The target is an SCP domain-containing protein from Panagrellus redivivus.

Target sequence: MADFNLEDFRAKMLKDINEIRVIHSAEPLAFDPEINSSAQAWAEKLAAAGKLLHRTDAKYGENLAFTTYIQGFDPVKLWYSEEPKANYTQLGQNANCFHFTQLVWKKSKHIGIGVAKSPNKAGWFIVADFDPPGNVLGTFAANVSPKTT

Starting nanobody (VHH), numbered sequentially along the chain: QVQLQESGGGLVQAGGSLRLSCAASGGTFDDYTMGWFRQAPGKEREFVAASGRYLGLAYYADSVRGRFTISRDNAKNTVYLEMNSLKPEDTAVYYCAAKNPLVLGLREEEKYDFWGQGTQVTVSS

Predicted structure:
Amino acid sequence: MADFNLEDFRAKMLKDINEIRVIHSAEPLAFDPEINSSAQAWAEKLAAAGKLLHRTDAKYGENLAFTTYIQGFDPVKLWYSEEPKANYTQLGQNANCFHFTQLVWKKSKHIGIGVAKSPNKAGWFIVADFDPPGNVLGTFAANVSPKTT
Amino acid sequence: QVQLQESGGGLVQAGGSLRLSCAASGGTFDDYTMGWFRQAPGKEREFVAASGRYLGLAYYADSVRGRFTISRDNAKNTVYLEMNSLKPEDTAVYYCAAKNPLVLGLREEEKYDFWGQGTQVTVSS
């Protein structure tokens, strides 16, 4: 049974997110140790609760994911799968693509990632927190560009 | 250090098709954005297409969009450029290149760190 490695998972996610950001004309993100610790603490609370719940403090932009099988799970691909739903003239009007818009939000500069397994084998909870937060109403056009063509 | 080698160039009539290949050795292109550039006689080298490392997303110069298709086969450590509906204006030496996917500038040749020696494509009218 292969052990889960949080740092490898974090590193892979950041590399994949930053490639997507480059494709959408956004600068790469950097990890922030404080945001990593905060995201990890939240992931542990979600795993204990067994539910996907956003933080209530609104400090960070946030993408959440849940999976029963962590091996081979790609939360970045899941969130990016929303890109075809994006209407670039009305981005803020369709919450169905907000995981994608947060991934590529130009003003976001730092990220933290937490991953926790539920003690009851319910599955795994993944938290990605972004600073400054994305998905700010009225600012989507300035912060989200289509893929480079 | 990765080394790139293009193949599949040649002479083709206008309207014809060719498939270029770029094989990597001394490393793997799994960690790179892979690009194709071309240089016609007396002109600057120009961007043709790129395939991202993650999810294989494809990008094209306007002049080739709809006619050329980039793809990659990570198991064979090879990237391809399928060129259809060829025009005399497509005549050039075609170069394969690799860049760090985390550096901005998909279309900018100076962002690509590794280059092949090129393969000639000649499209007769």

All the structures and binding outcomes described here were computed, and none was measured in an experiment.

## Candidate 1: R53G and R107E

Two binder arginines were mutated together. R53, in CDR2, formed salt bridges with target D16 and E19 and lay against target K15, while R107, in CDR3, hydrogen-bonded to the backbone of target T149.

The candidate was a poorer predicted binder than the starting design, which remained the reference. It could not be placed reliably on the target, so its contacts were unknown. Glycine cannot replace the lost salt bridges, but the charge reversal at 107 may also have contributed.

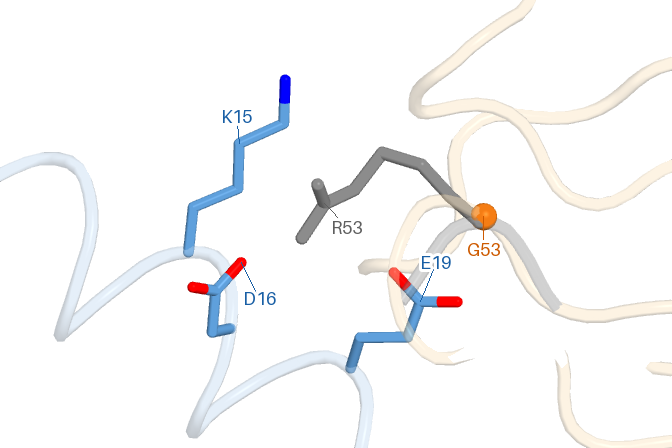
R53G overlaid on the reference pose, with the old side chain in gray, the new residue in orange and target K15, D16 and E19 in blue. Each close-up shows one of several predicted models, with close polar atoms joined by dashes; only those that persist from model to model count as bonds in the text.

## Candidate 2: L106I

Binder L106, in CDR3, rested against target T148. Swapping it for isoleucine left predicted binding essentially unchanged, and the reference stayed. I106 only grazed target I23 and T148, suggesting that this spot was fairly indifferent to where the side chain branched.

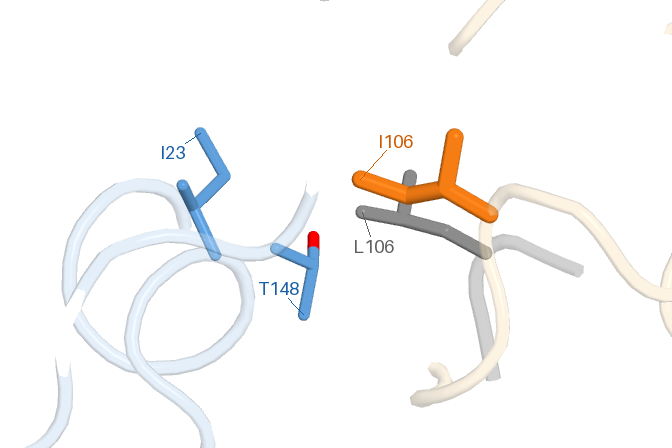
L106I beside target I23 and T148.

## Candidate 3: Y54T and R107P

Binder Y54, in CDR2, nestled among target D16, E19, I20, D74 and V76. It hydrogen-bonded to target D74 and the backbone of K77, and its own backbone bonded to E19. Binder R107 touched target T149.

This pair came out behind in the prediction and gave no trustworthy pose. Threonine is probably too short to reach the tyrosine's partners, while proline could have bent CDR3. The two effects could not be separated.

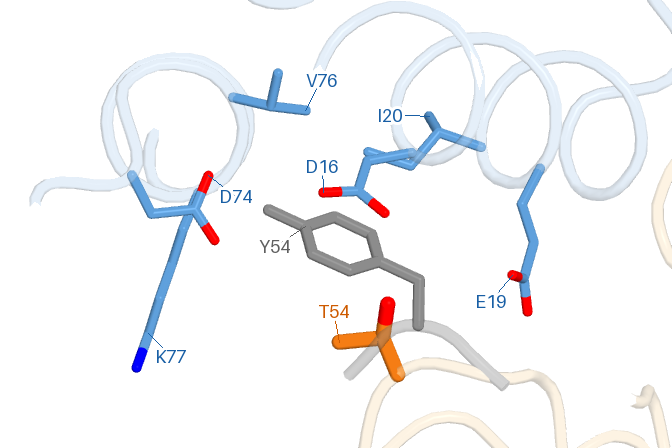
Y54T overlaid on the reference pose, with target D16, E19, I20, D74, V76 and K77.

## Candidate 4: Y54F

This mutation kept the ring of binder Y54 and removed only its hydroxyl, the group able to hydrogen-bond with target D74 and the K77 backbone.

Predicted binding was reduced, and the nanobody's placement was uncertain. Because nothing else had changed, the hydroxyl appeared to be an important part of the tyrosine's grip.

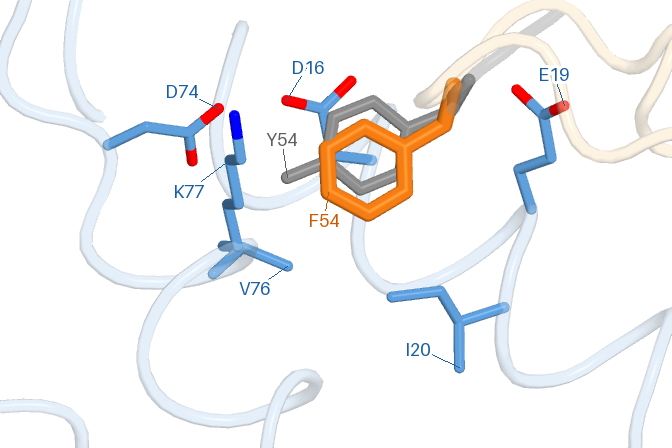
Y54F among target D16, E19, I20, D74, V76 and K77.

## Candidate 5: P101I

Binder P101, in CDR3, lay against E19 on a target helix. With isoleucine in its place, the candidate came out far ahead in the prediction and became the reference.

I101 touched target K15 as well as E19. Elsewhere, binder D30 gained a salt bridge to K15 and binder L104 reached target S25, though binder L57 lost touch with target Y80. Lysine and glutamate have hydrocarbon stems beneath their charged tips, and isoleucine plausibly covered these better. Removing proline's backbone constraint may also have let the loop settle.

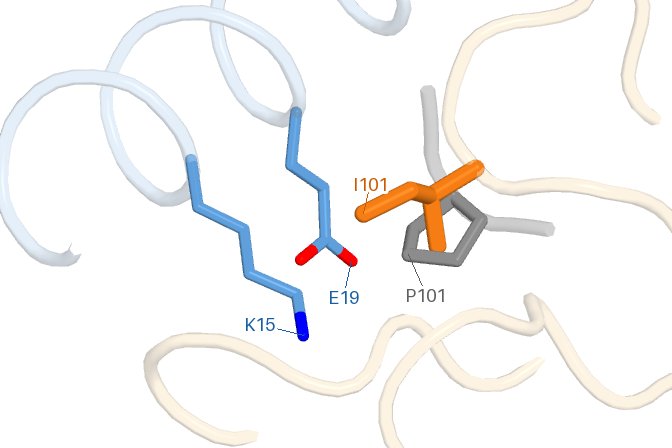
P101I next to target K15 and E19.

## Candidate 6: Y59M

Binder Y59, in CDR2, leaned on target I23 in the new reference. The methionine version underperformed by a wide margin in silico and was dropped.

M59 touched target T148 instead of I23, while binder L106 made the opposite switch. Binder D30 and I101 both lost their contacts with target K15. In this background, trading a rigid ring for a flexible chain seemed to disturb the interface well beyond the mutated site.

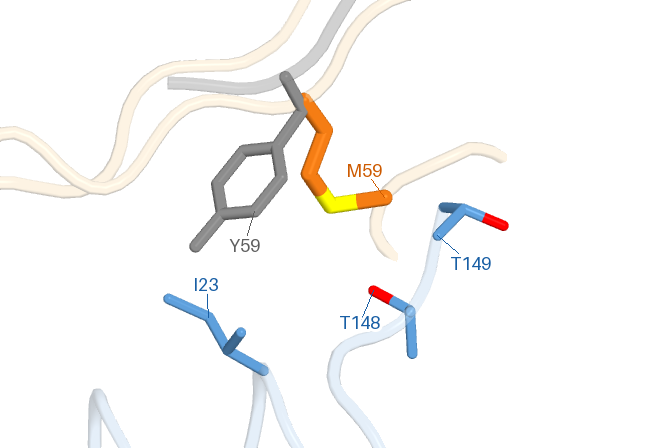
Y59M with target I23, T148 and T149.

## Candidate 7: L106I and D113A

Both mutations fell in the binder's CDR3, where L106 touched target T148 and D113 had no consistent contact with the target. The result was a better predicted binder, and both were carried into the new reference.

I106 still touched T148, A113 had no regular partner on the target either, and binder Y59 gained a contact with target T149. These contacts did little to explain the gain. L106I alone had been neutral in the starting design, which hinted at an indirect effect of D113A.

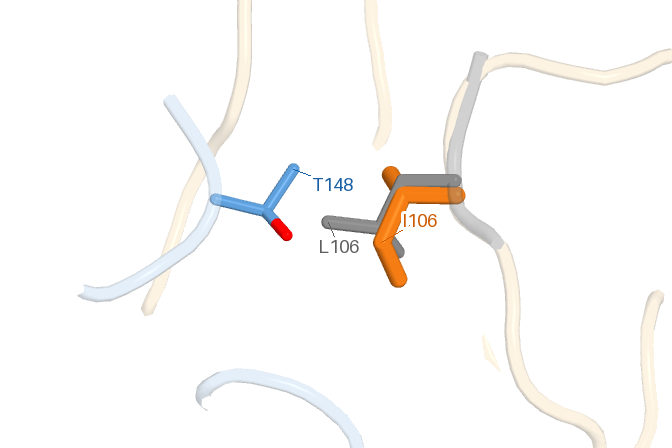
L106I against target T148.

## Candidate 8: Y54W and Y59F

Two binder tyrosines became other aromatics. Y54 had hydrogen-bonded to target D74 and the K77 backbone, and Y59 had lain across target I23, T148 and T149.

Predicted binding was sharply reduced. W54 still sat against target D16, I20, V76 and K77 but made none of the tyrosine's hydrogen bonds, and F59 kept I23 and T148. Given candidate 4, the missing bonds at 54 were a likely cause, although Y59F may have shared the blame.

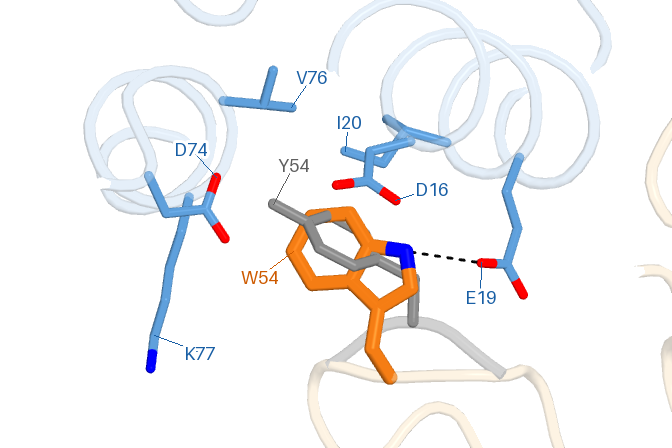
Y54W surrounded by target D16, E19, I20, D74, V76 and K77.

## Candidate 9: I106L

Binder I106, which touched target T148, was returned to leucine while A113 stayed. The candidate came out about level in the prediction, so the reference kept its isoleucine.

L106 also touched T148, with some reshuffling of neighboring contacts. This pointed to D113A as the source of the gain in candidate 7. Removing that aspartate perhaps altered the shape of CDR3 or helped through overall charge, but the contacts did not reveal a mechanism.

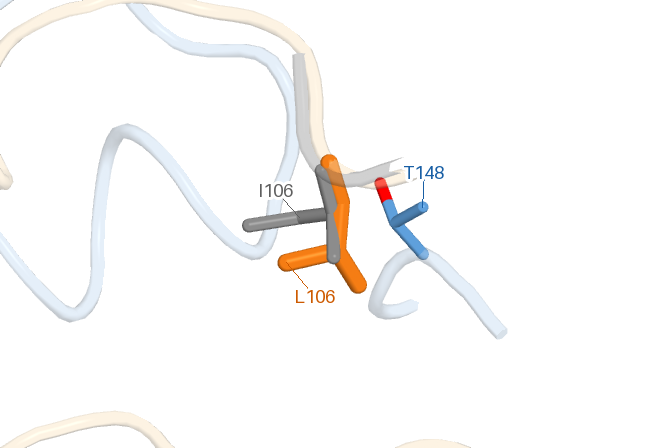
I106L beside target T148.

## Candidate 10: D30S and L102E

Binder D30, in CDR1, formed a salt bridge with target K15, and binder L102, in CDR3, rested on target N18 and P28. Mutating both produced a much poorer predicted binder.

S30 hydrogen-bonded to K15, and E102 kept the leucine's partners while adding a hydrogen bond to N18. New hydrogen bonds need not be a net gain, since polar groups give up water to form them. The lost salt bridge, the cost of placing a carboxylate against nonpolar P28, or both could account for the result.

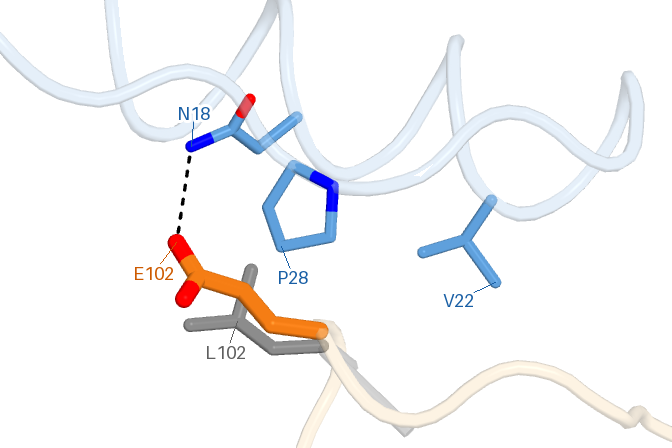
L102E near target N18, V22 and P28.

## Candidate 11: L104H and I106P

In the binder's CDR3, L104 spanned target V22, S25 and E27, and I106 met target T148. The double mutant came out behind the reference in the prediction.

H104 touched V22 and T148 and hydrogen-bonded to the V22 backbone, but let go of S25 and E27. P106 only brushed T148, and binder Y59 lost target I23. Looser packing or a proline-stiffened loop may have outweighed the new bond, and neither mutation was tested alone.

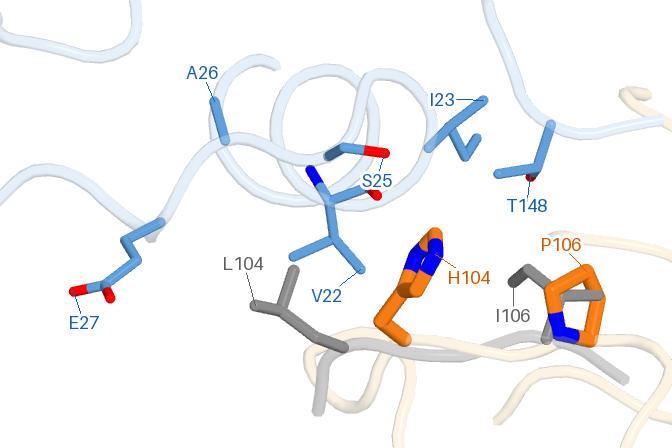
L104H and I106P with target V22, I23, S25, A26, E27 and T148.

## Candidate 12: L57P

Binder L57, in CDR2, made a hydrophobic contact with target I23. With proline there, the candidate fell far behind in the prediction.

No dependable pose emerged. Proline offers less reach than leucine, restricts the backbone and lacks an amide hydrogen, so it may have both removed the contact and distorted the loop carrying binder R53 and Y54.

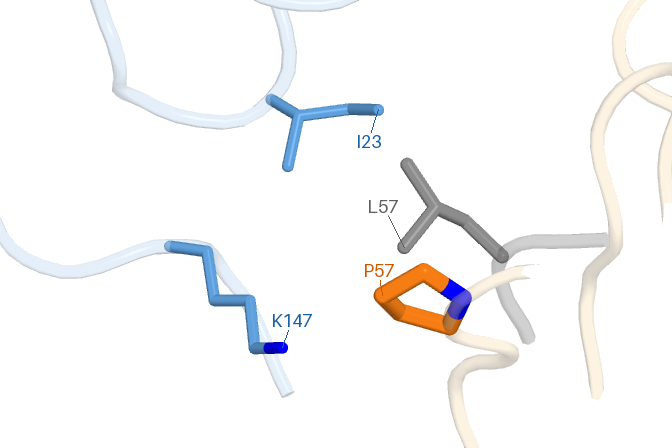
L57P overlaid on the reference pose, near target I23 and K147.

## Candidate 13: Y54R

Arginine replaced binder Y54, whose target neighbors included acidic D16 and D74 and hydrophobic I20 and V76. Predicted binding was greatly reduced, and the nanobody had no well-defined position on the target.

Nearby acids did not make this a good home for a positive charge. The site seemed to call for a flat ring against its hydrophobic residues, tipped with a precisely placed hydroxyl.

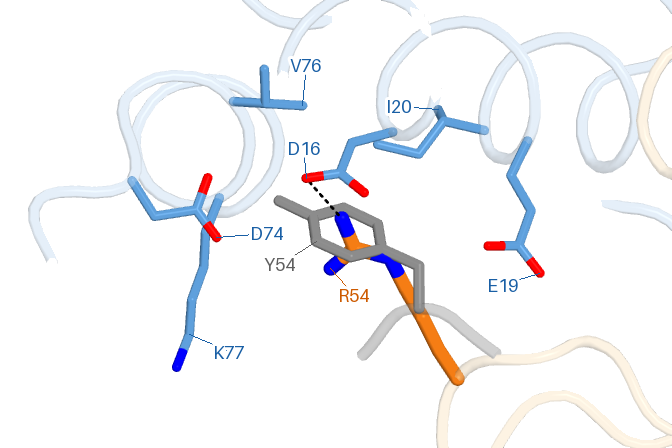
Y54R with target D16, E19, I20, D74, V76 and K77.

## Candidate 14: R53L

Binder R53 paired with target D16 and E19, but it also sat close to the like charge of target K15. Leucine at this position underperformed heavily in silico.

L53 retained only the backbone hydrogen bond to E19. Among other shifts, binder I101 lost target K15 and binder I106 lost target T148. The arginine's salt bridges and packing were apparently worth much more than any relief from repulsion by K15.

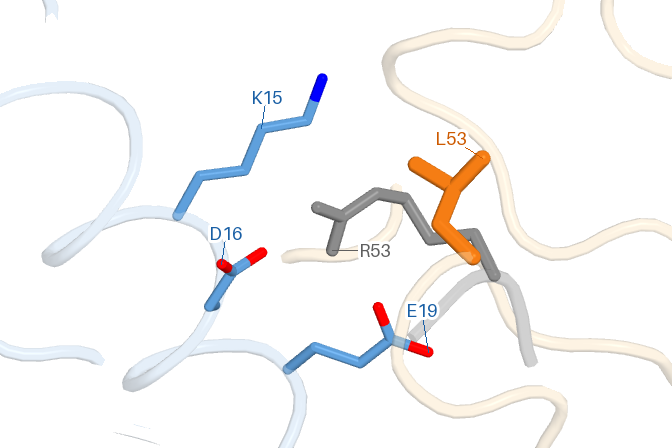
R53L facing target K15, D16 and E19.

## Candidate 15: Y54F

The hydroxyl of binder Y54, still bonded to target D74 and the K77 backbone, was removed again, now in a reference carrying P101I, L106I and D113A. This made a far poorer predicted binder.

F54 stayed against target D16, I20 and V76, touched K77 and kept its backbone bond to E19, but the side-chain hydrogen bonds were gone. Binder L57 and Y59 also slipped off target I23. The hydroxyl may therefore help hold the rest of CDR2 in position.

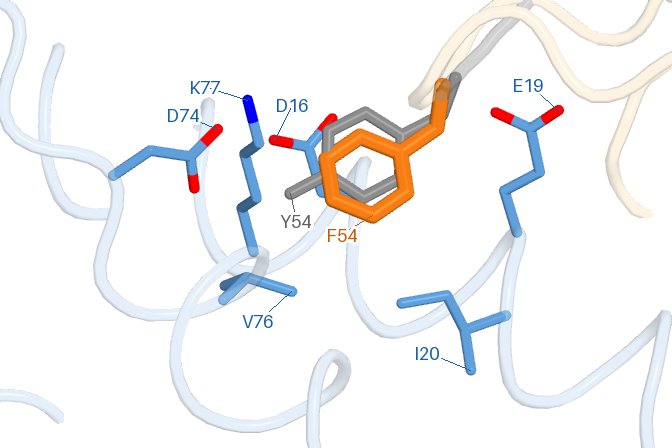
Y54F amid target D16, E19, I20, D74, V76 and K77.

## Candidate 16: Y59M

Binder Y59 now touched target I23, T148 and T149, and it was again replaced by methionine. Predicted binding was improved, and this candidate became the reference.

M59 held both I23 and T148. The backbone of binder A58 gained a hydrogen bond to target K147, and binder R107 reached T148, so the slimmer side chain may have let the target's C-terminal tail draw closer. The same mutation had come out far behind in candidate 6, which lacked L106I and D113A. Its effect evidently depended on one or both, with 106 a plausible partner because it shared T148.

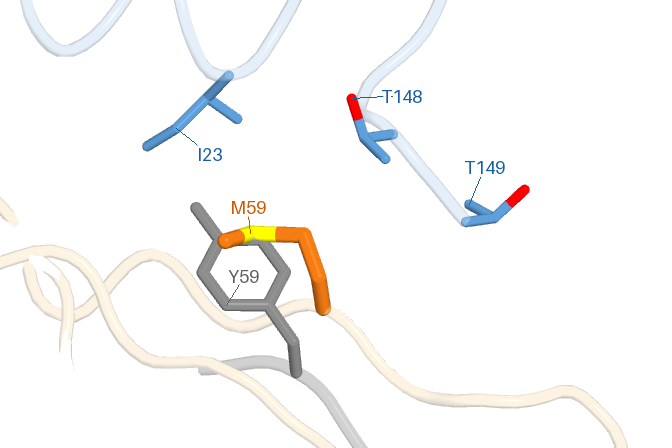
Y59M alongside target I23, T148 and T149.

## Candidate 17: Y54F and E108P

Binder Y54 was hydrogen-bonded to target D74 and the K77 backbone, whereas binder E108, in CDR3, had no lasting target contact. The candidate with both mutations came out far behind in the prediction.

F54 again lacked the side-chain hydrogen bonds, although it reached target Y80, and P108 just skimmed target T149. Binder A58 lost its bond to target K147, and binder L55 lost Y80. The result fit the earlier Y54F candidates, though the proline could have added to the damage.

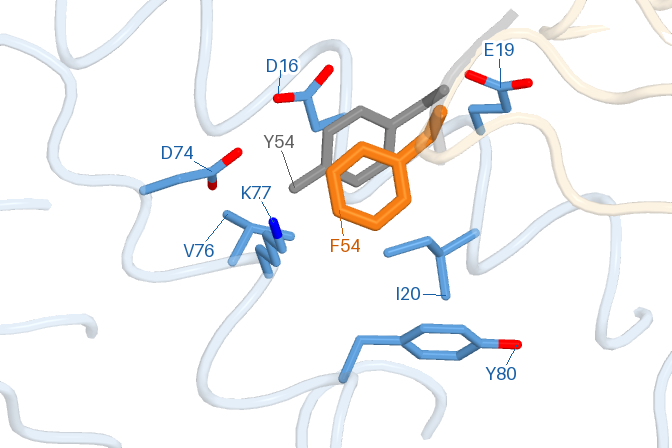
Y54F with target D16, E19, I20, D74, V76, K77 and Y80.

## The resulting design

Candidate 16 was the best overall, carrying Y59M, P101I, L106I and D113A. It was a far better predicted binder than the starting nanobody, and its interface was modelled with confidence.

Final sequence: QVQLQESGGGLVQAGGSLRLSCAASGGTFDDYTMGWFRQAPGKEREFVAASGRYLGLAMYADSVRGRFTISRDNAKNTVYLEMNSLKPEDTAVYYCAAKNILVLGIREEEKYAFWGQGTQVTVSS

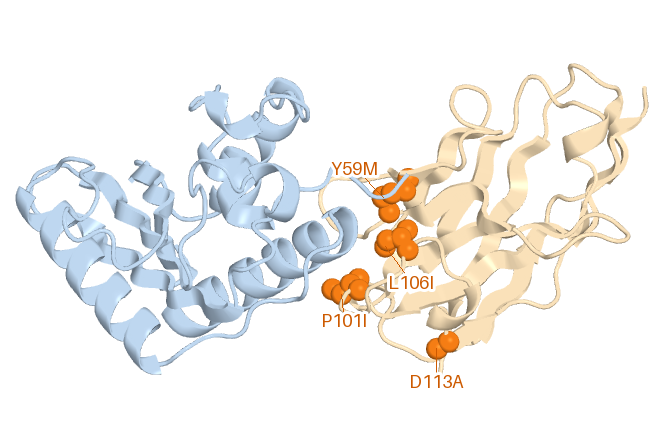
The whole final complex, with the target in pale blue, the binder in pale orange and the side chains that differ from the start as orange spheres.

## What this target wants from a binder

The predictions favor a CDR2 anchored by arginine at 53 and tyrosine at 54. The arginine pairs with target D16 and E19, while the tyrosine lays its ring against target I20 and V76 and hydrogen-bonds to D74 and the K77 backbone. Nearby, the best design meets target K15 with binder D30 and D31, though neither aspartate was tested alone.

Around that polar center, the predictions favor hydrophobic side chains. Isoleucine is strongly preferred to proline at binder 101, against target K15 and E19. The best design keeps binder L57 on target I23 and Y80, L102 on target N18 and P28, and L104 on target V22, S25 and E27. Leucine and isoleucine did about equally well at binder 106 when 59 was tyrosine. Alanine at binder 113 appears to help indirectly, and methionine at 59 was favored only alongside I106 and A113.

The predictions argue against stripping the charge from binder 53, replacing Y54 even with phenylalanine, or putting proline at 57. More tentatively, since these came paired with other mutations, they also disfavor polar or charged replacements for the binder's leucines at 102 and 104, even when those add a hydrogen bond.